Q: The target is a bacterial cyclic nucleotide-binding protein.

Target sequence: MNKSVVENLRRVELLSGLSDEELLQIATICKVRRLAGGQHVFNEGDEGDELFVIHEGCVRIVINTRGPDGTFTPSTINLLYSGQSFGEMVLLGGATRSATVVCVDPCVLLVIRERDFAALCERNPRIGYLVMRNMAADLAYKLRSSNLLLRGNIRWQQGELGKR

Starting binder: SAMEEYAKEVVEELKTMNYEEAKERLKKALRPIDDFIEFFELVNFMADNASEEDAKIVQEVQKETLKE

Predicted starting complex, target first:
């Protein structure tokens, strides 16, 4: 059993660098949640205290965006697959969900409550360090990508205004 | 679900067992499970349906089984 658990948890990007023993400790605070395709895991604006790891299936991340006609419509901004995680901002003190997450197909999710993770990190601080380092790296990557998009949008708007 | 019903059955059996009997019964339930999702589901259902005292035994056996 422990080899199967370790093999599956080692594929989780958020848990990169954890030892076999540390992965087994994470396993003790995991719960399983099964959802049908089309089911919402949570909605933008919900309060939450859980993070999720995708074991099987695919989810889509949805936010309301302003369309070309000025109306706000749902837009899928990302797809996440097995081995990826979402909702981990609860670990940084964010209680309100910043996007809606919907199962595309039937999903099997591993669920970790923030308070259980915090208690585990008190017992083994290296787990907390590595997970936070992994989150920091992911957030840095996303910020860099968002800055590139912002630069493109500013240049486009300035180019249009500059025609005057 | 069938797994949840099985878990309830196992937990009910624990009510008439001492500590050593309870550990052996839980090991018997968990050891045949090859799929780790099913393993977690059984552990989770048993802990959720057990008394606080028996849920601690479930968690202890989970940890011991994971170390094997």
């Amino acid at each position: 059993m422990n080899k199967s658990v370790v093999e599956n948890l080692r594929r989780v990007e958020l848990l990169s660098g954890l030892s076999d023993e540390e992965l087994l400790q994470i396993a003790t605070i995991c719960k399983v949640r099964r959802l049908a395709g089309g089911q919402h895991v949570f909605n933008e604006g919900d309060e939450g205290d859980e993070l999720f790891v995708i074991h099987e299936g695919c989810v889509r991340i949805v936010i309301n965006t302003r369309g070309p006609d000025g109306t706000f419509t749902p837009s899928t901004i990302n797809l996440l697959y097995s081995g990826q995680s979402f909702g981990e901002m609860v670990l940084l003190g964010g209680a309100t969900r910043s996007a809606t997450v919907v199962c595309v197909d039937p999903c099997v999710l591993l669920v970790i409550r923030e308070r259980d993770f915090a208690a585990l990190c008190e017992r083994n601080p290296r787990i907390g360090y590595l997970v936070m380092r992994n989150m920091a790296a992911d957030l840095a990557y996303k910020l860099r990508s968002s800055n590139l998009l912002l630069r493109g949008n500013i240049r486009w708007q300035q180019g249009e205004l500059g025609k005057r | 679900s069938a797994m949840e019903e099985y878990a309830k059955e196992v937990v009910e059996e624990l009510k008439t067992m001492n500590y050593e009997e309870a550990k052996e019964r839980l090991k018997k339930a968990l050891r045949p499970i090859d799929d780790f999702i099913e393993f977690f589901e059984l552990v989770n259902f048993m802990a959720d349906n057990a008394s606080e005292e028996d849920a601690k035994i479930v968690q202890e056996v989970q940890k011991e089984t994971l170390k094997e």

A: Every structure and binding outcome here comes from prediction, not measurement.

Q: Does p.Phe36Val/p.Phe39Ala in the binder impair binding?

A: Yes, predicted binding is greatly impaired. Phe36 originally rests against target Val5, Asn8, His55 and Leu110, and Phe39 against target Met1. The variant has no reliable pose, perhaps because the smaller side chains bury too little nonpolar surface.

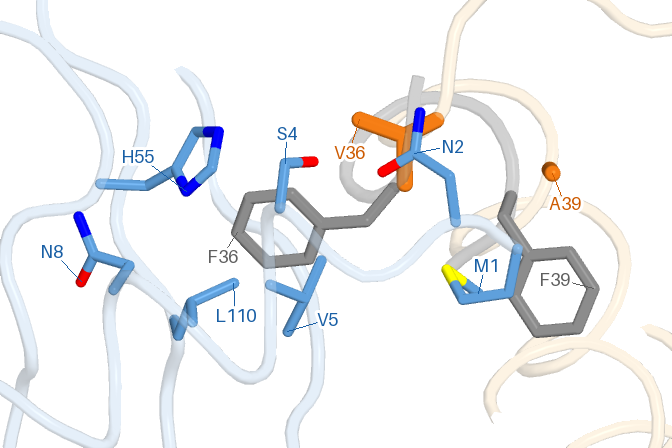
Binder p.Phe36Val/p.Phe39Ala, with old side chains gray, new ones orange, and target residues including Met1, Val5 and Leu110 blue. Each close-up shows one of several predicted models, with close polar atoms joined by dashes; the text follows the consensus of the predictions, so the two can differ.

Q: How does p.Phe36Tyr/p.Asp48Gly fare against the template, meaning the best design so far?

A: It is predicted to fare far worse, and cannot be placed confidently. Tyrosine adds a hydroxyl that may be hard to bury in Phe36's site. Asp48 only grazes target Lys31, but glycine could loosen the binder's third helix.

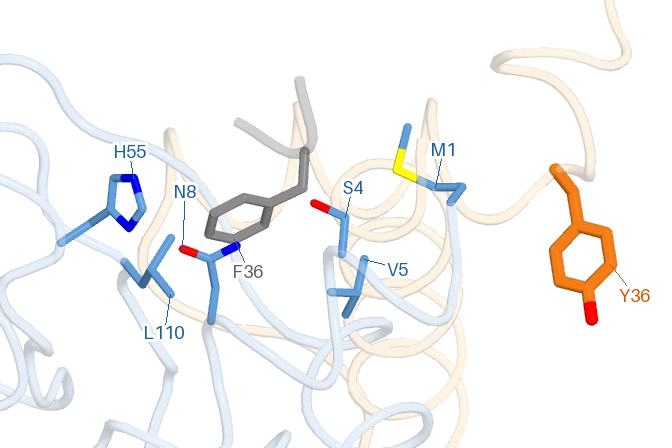
Binder p.Phe36Tyr, overlaid on the template pose, near target Val5, Asn8 and His55.

Q: Suppose p.Ile37Tyr is present. Does the design become a poorer binder?

A: Yes, a poorer one in the prediction. Ile37 fits against target Val32, His55 and Val108. A bulky ring may suit that patch less well, though no dependable pose shows how.

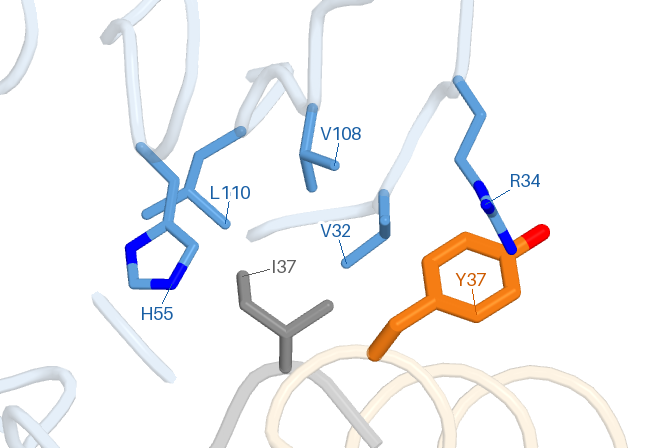
Binder p.Ile37Tyr beside target Val32, His55 and Val108.

Q: Does p.Glu38Tyr/p.Asn44Asp weaken or strengthen the association?

A: It greatly weakens the modelled association, leaving the pose uncertain. Glu38 has no steady target contact, whereas Asn44 touches target Lys31 and hydrogen-bonds to the target's Val32 backbone. Aspartate lacks the amide's hydrogen-bond donor, which may explain the loss.

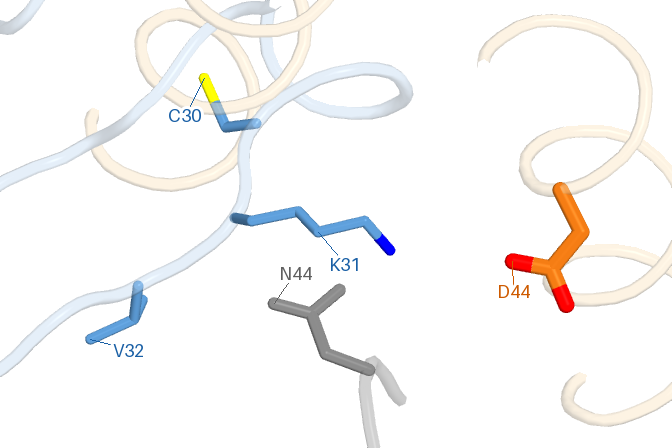
Binder p.Asn44Asp, overlaid on the template pose, near target Lys31 and Val32.

Q: Does p.Gln62Lys/p.Lys67Leu impair binding?

A: No, it improves predicted binding and becomes the template. Both original residues, in the fourth helix, only brush the target. Lys62 now touches target Thr28 and hydrogen-bonds to the backbone there and at Cys30, while Leu67 lays a nonpolar side chain against target Leu24, Gln25 and Thr28. Either could account for the gain, and some contacts shift elsewhere too.

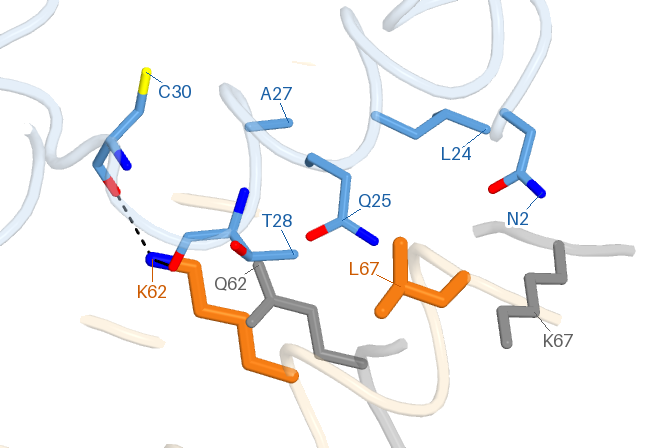
Binder p.Gln62Lys/p.Lys67Leu with target Leu24, Gln25, Thr28 and Cys30.

Q: How does p.Phe36Asn/p.Phe39Ile compare with this template?

A: It fares worse in the model, and the pose shifts. Polar Asn36 leaves the ring's largely nonpolar site and hydrogen-bonds to target Asn2, while Ile39 loses target Met1. Binder Asn44 also loses its backbone bond. The new bonds apparently do not make up the difference.

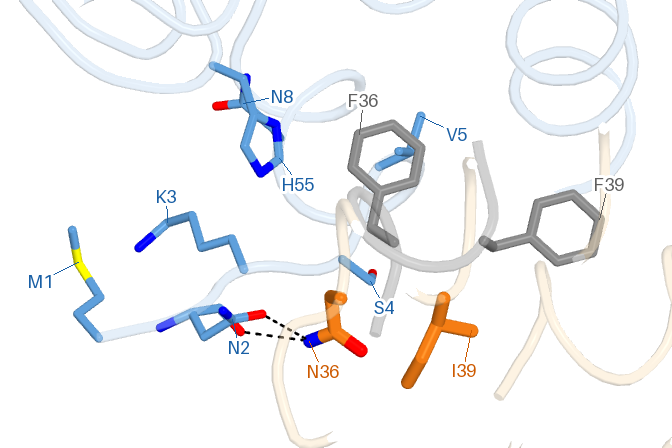
Binder p.Phe36Asn/p.Phe39Ile with target Met1, Asn2, Lys3 and Ser4.

Q: With p.Ile33Leu/p.Ile37Tyr, is this a poorer binder?

A: Yes, it is expected to be poorer. Binder loop residue 33 skims target Met1 either way. Tyr37 keeps target Val32 and Val108 and hydrogen-bonds to Arg34, but gives up His55. Since tyrosine also loses ground alone, it is the likelier cause.

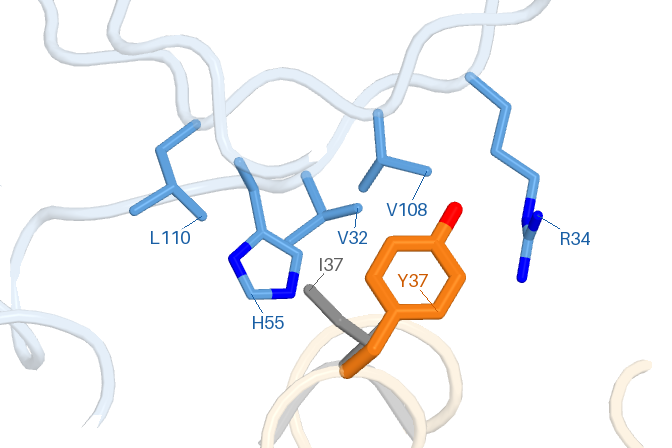
Binder p.Ile37Tyr among target Val32, Arg34, His55 and Val108.

Q: Is the association weaker or stronger with p.Asp34His/p.Leu67Thr?

A: It is computed to be far weaker, with no trustworthy pose. Asp34, in the binder's loop, hardly reaches target Met1 and Ser4. Threonine is shorter and more polar than Leu67, so it may cover the target helix around Leu24 poorly.

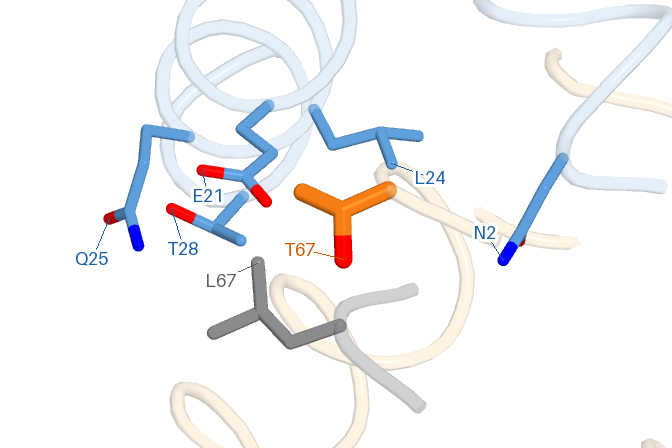
Binder p.Leu67Thr, overlaid on the template pose, near target Leu24, Gln25 and Thr28.

Q: Does p.Phe36Leu/p.Leu66His impair binding?

A: Yes, predicted binding falls sharply, and the placement is unclear. Leucine stays nonpolar but may underfill Phe36's site. Histidine puts a polar ring where Leu66 meets target Met1, Ala27 and Thr28. Their effects cannot be separated.

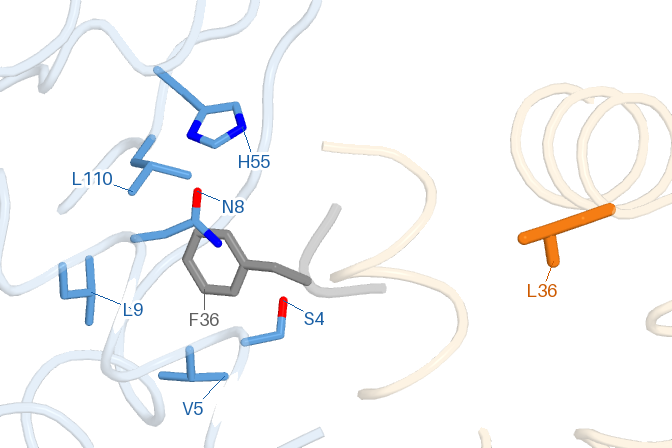
Binder p.Phe36Leu, overlaid on the template pose, near target Val5, Leu9 and Leu110.

Q: How does p.Phe40Trp/p.Leu66Ser fare against the template?

A: It fares far worse in the prediction, without a convincing pose. Phe40 lies against target Ala27, Cys30, Val32 and Leu110, where tryptophan may be too large. Serine also removes most of Leu66's nonpolar surface.

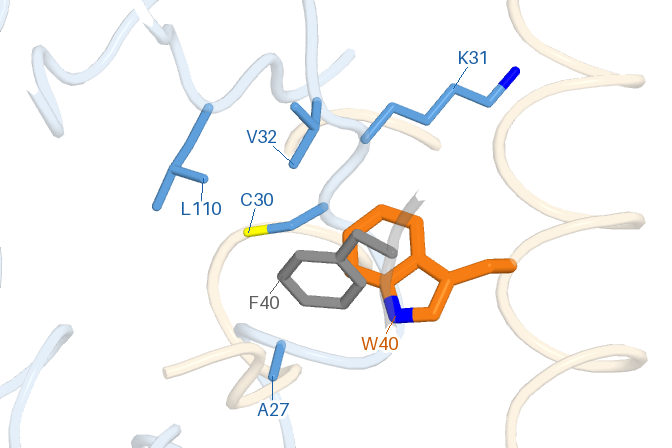
Binder p.Phe40Trp, overlaid on the template pose, near target Ala27, Cys30 and Val32.

Q: Suppose the mutation is p.Phe39Gly alone. Is the binder poorer?

A: Yes, it is predicted to be far poorer, with no settled pose. Phe39's only target partner is Met1. Glycine removes the ring that makes this contact and may also destabilize the third helix, which carries much of the interface.

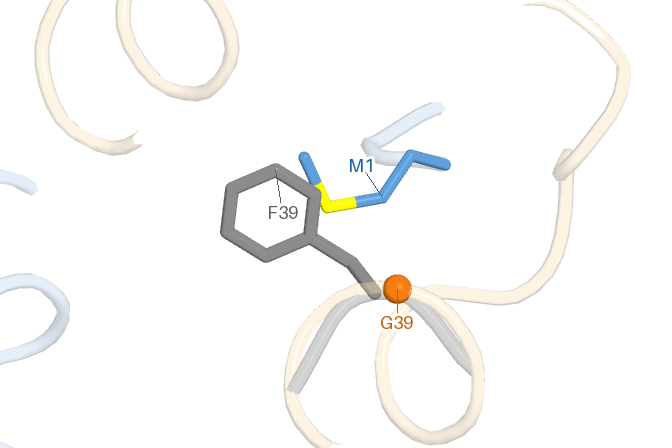
Binder p.Phe39Gly beside target Met1.

Q: Does p.Glu41Trp/p.Asn44Leu weaken or strengthen the association?

A: It weakens the computed association severely. Glu41 forms a salt bridge with target Arg34, and Asn44 bonds to the target's Val32 backbone. The new pose is unresolved, but neither replacement offers the same polar chemistry.

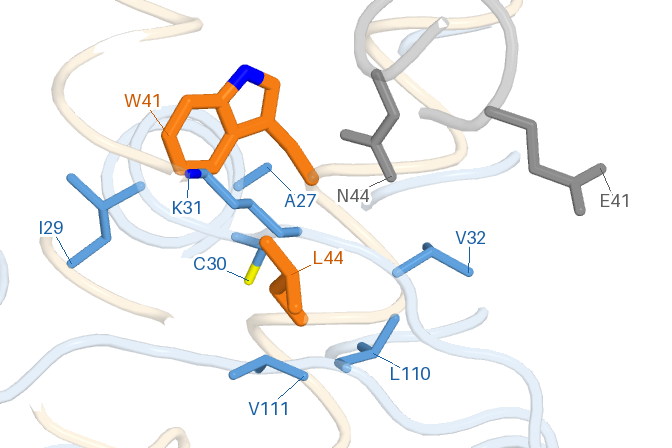
Binder p.Glu41Trp/p.Asn44Leu, overlaid on the template pose, near target Cys30, Lys31 and Val32.

Q: Does p.Tyr19Glu impair binding?

A: No, modelled binding improves, and the mutation joins the template. Neither residue at this second-helix position contacts the target steadily. Elsewhere, binder Ile33 regains target Met1 and binder Phe36 loses a backbone hydrogen bond to target Ser4. These contacts do not explain the gain.

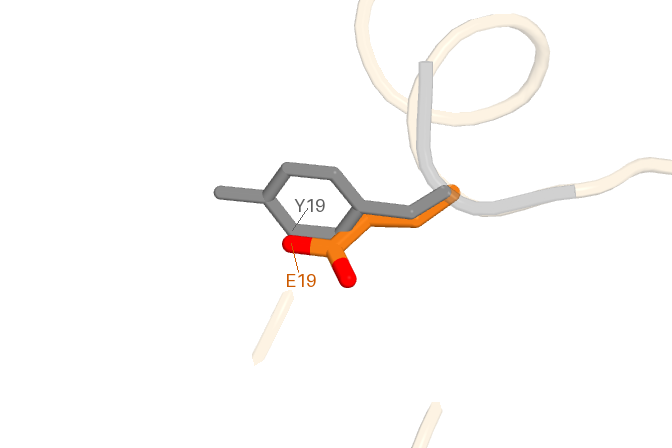
Binder p.Tyr19Glu, with no target residue close enough to draw.

Q: How does p.Asp35Arg/p.Leu67Ser compare with that template?

A: It is expected to fare far worse, and its pose is doubtful. Loop residue Asp35 only grazes target Met1, though arginine reverses its charge. Small, polar serine probably cannot replace Leu67 against target Leu24, Gln25 and Thr28.

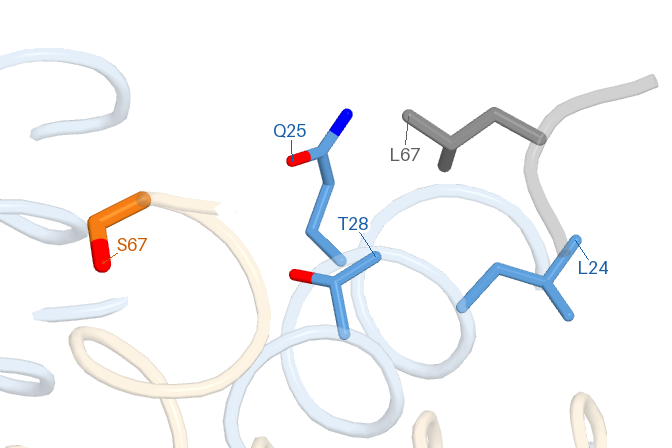
Binder p.Leu67Ser, overlaid on the template pose, near target Leu24, Gln25 and Thr28.

Q: Suppose the design carries p.Lys62His/p.Leu67Gln. Is it a poorer binder?

A: Yes, a much poorer one by prediction. His62 still touches target Thr28 but lacks lysine's backbone hydrogen bonds, perhaps for want of reach. Gln67 leaves leucine's patch on the target helix and merely brushes target Asn2. Both losses plausibly contribute.

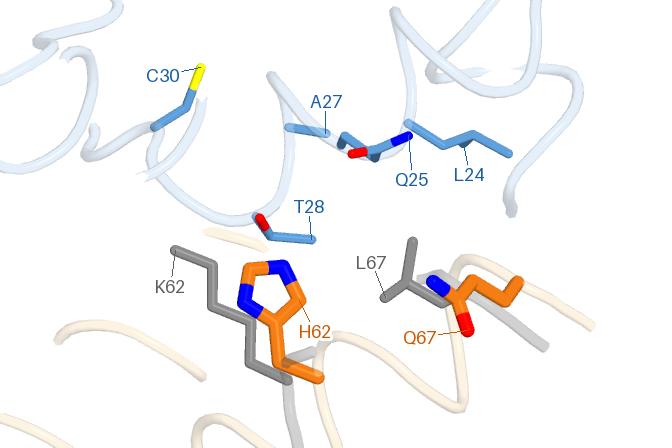
Binder p.Lys62His/p.Leu67Gln with target Leu24, Gln25, Thr28 and Cys30.

Q: Does p.Phe40Leu/p.Glu68Gln weaken or strengthen the association?

A: It greatly strengthens the predicted association and becomes the template. Leu40 keeps target Cys30 and Val32 but releases Ala27. Binder Phe36 picks up target Ala27 and Ser4 while leaving His55, suggesting that a smaller neighbor lets its ring settle differently. Gln68 loses Glu68's backbone hydrogen bond to target Asn2 and has no steady contact. Neither mutation appears alone, so the credit stays with the pair.

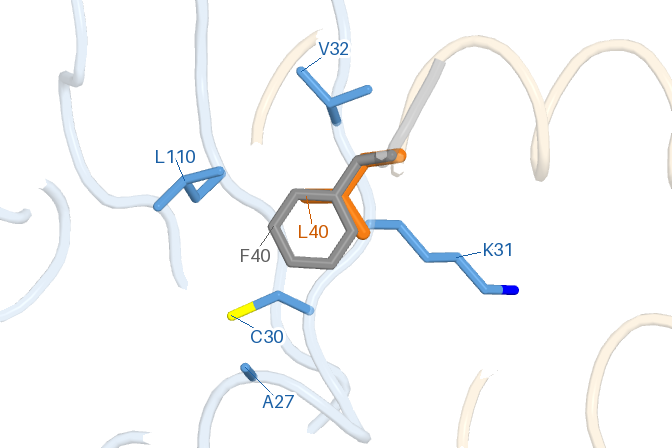
Binder p.Phe40Leu beside target Ala27, Cys30 and Val32.

Q: Does p.Asp35Glu/p.Leu66Lys impair binding?

A: Yes, computed binding is heavily impaired, and no reliable pose emerges. Glutamate keeps the charge of Asp35, which only skims target Met1 and Ser4. Lysine brings a charge where Leu66 covers target Ala27 and Thr28, probably the more disruptive change.

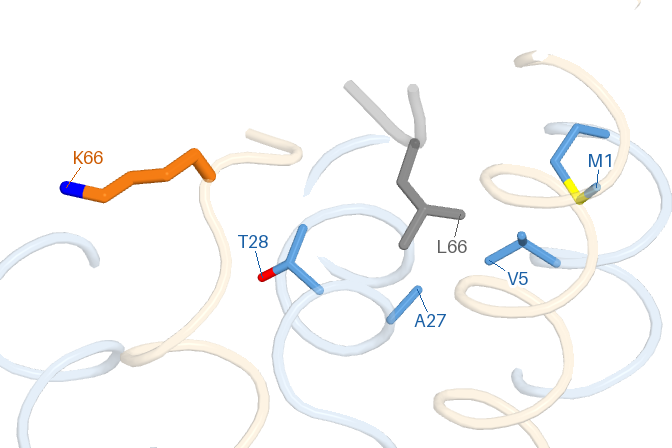
Binder p.Leu66Lys, overlaid on the template pose, near target Ala27 and Thr28.

Q: Which design is best overall?

A: The one carrying p.Tyr19Glu/p.Phe40Leu/p.Gln62Lys/p.Lys67Leu/p.Glu68Gln. It is predicted to bind far better than the start, with a confidently modelled interface.

Final binder: SAMEEYAKEVVEELKTMNEEEAKERLKKALRPIDDFIEFLELVNFMADNASEEDAKIVQEVKKETLLQ

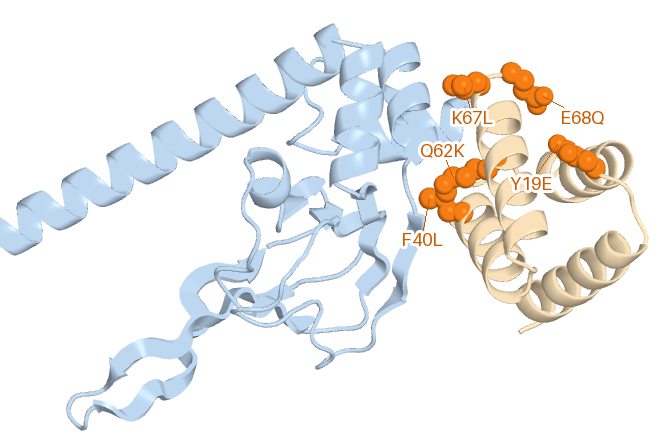
The whole final complex, with the target pale blue, the binder pale orange, and side chains that differ from the start as orange spheres.

Q: What does this target want from a binder?

A: The predictions favor a closely fitted nonpolar face on the binder's third helix: Phe36 against target Val5, Leu9 and Leu110, Ile37 by target His55, Phe39 over target Met1, and Leu40 against target Cys30 and Val32. Alongside it, they favor an acidic side chain at 41 for target Arg34 and an amide at 44 for the target's Val32 backbone.

On the fourth helix, they favor a long hydrogen-bond donor, Lys62, reaching the target's Cys30 backbone, and leucines at 66 and 67 covering the target helix from Leu24 to Thr28. Away from the interface, glutamate is preferred to tyrosine at 19, for unclear reasons.

They disfavor tyrosine at 37 and glycine at 39. Paired mutations, which are less conclusive, also argue against replacing Phe36, enlarging residue 40, giving up the polar contacts at 41, 44 and 62, or putting polar or charged side chains at 66 and 67.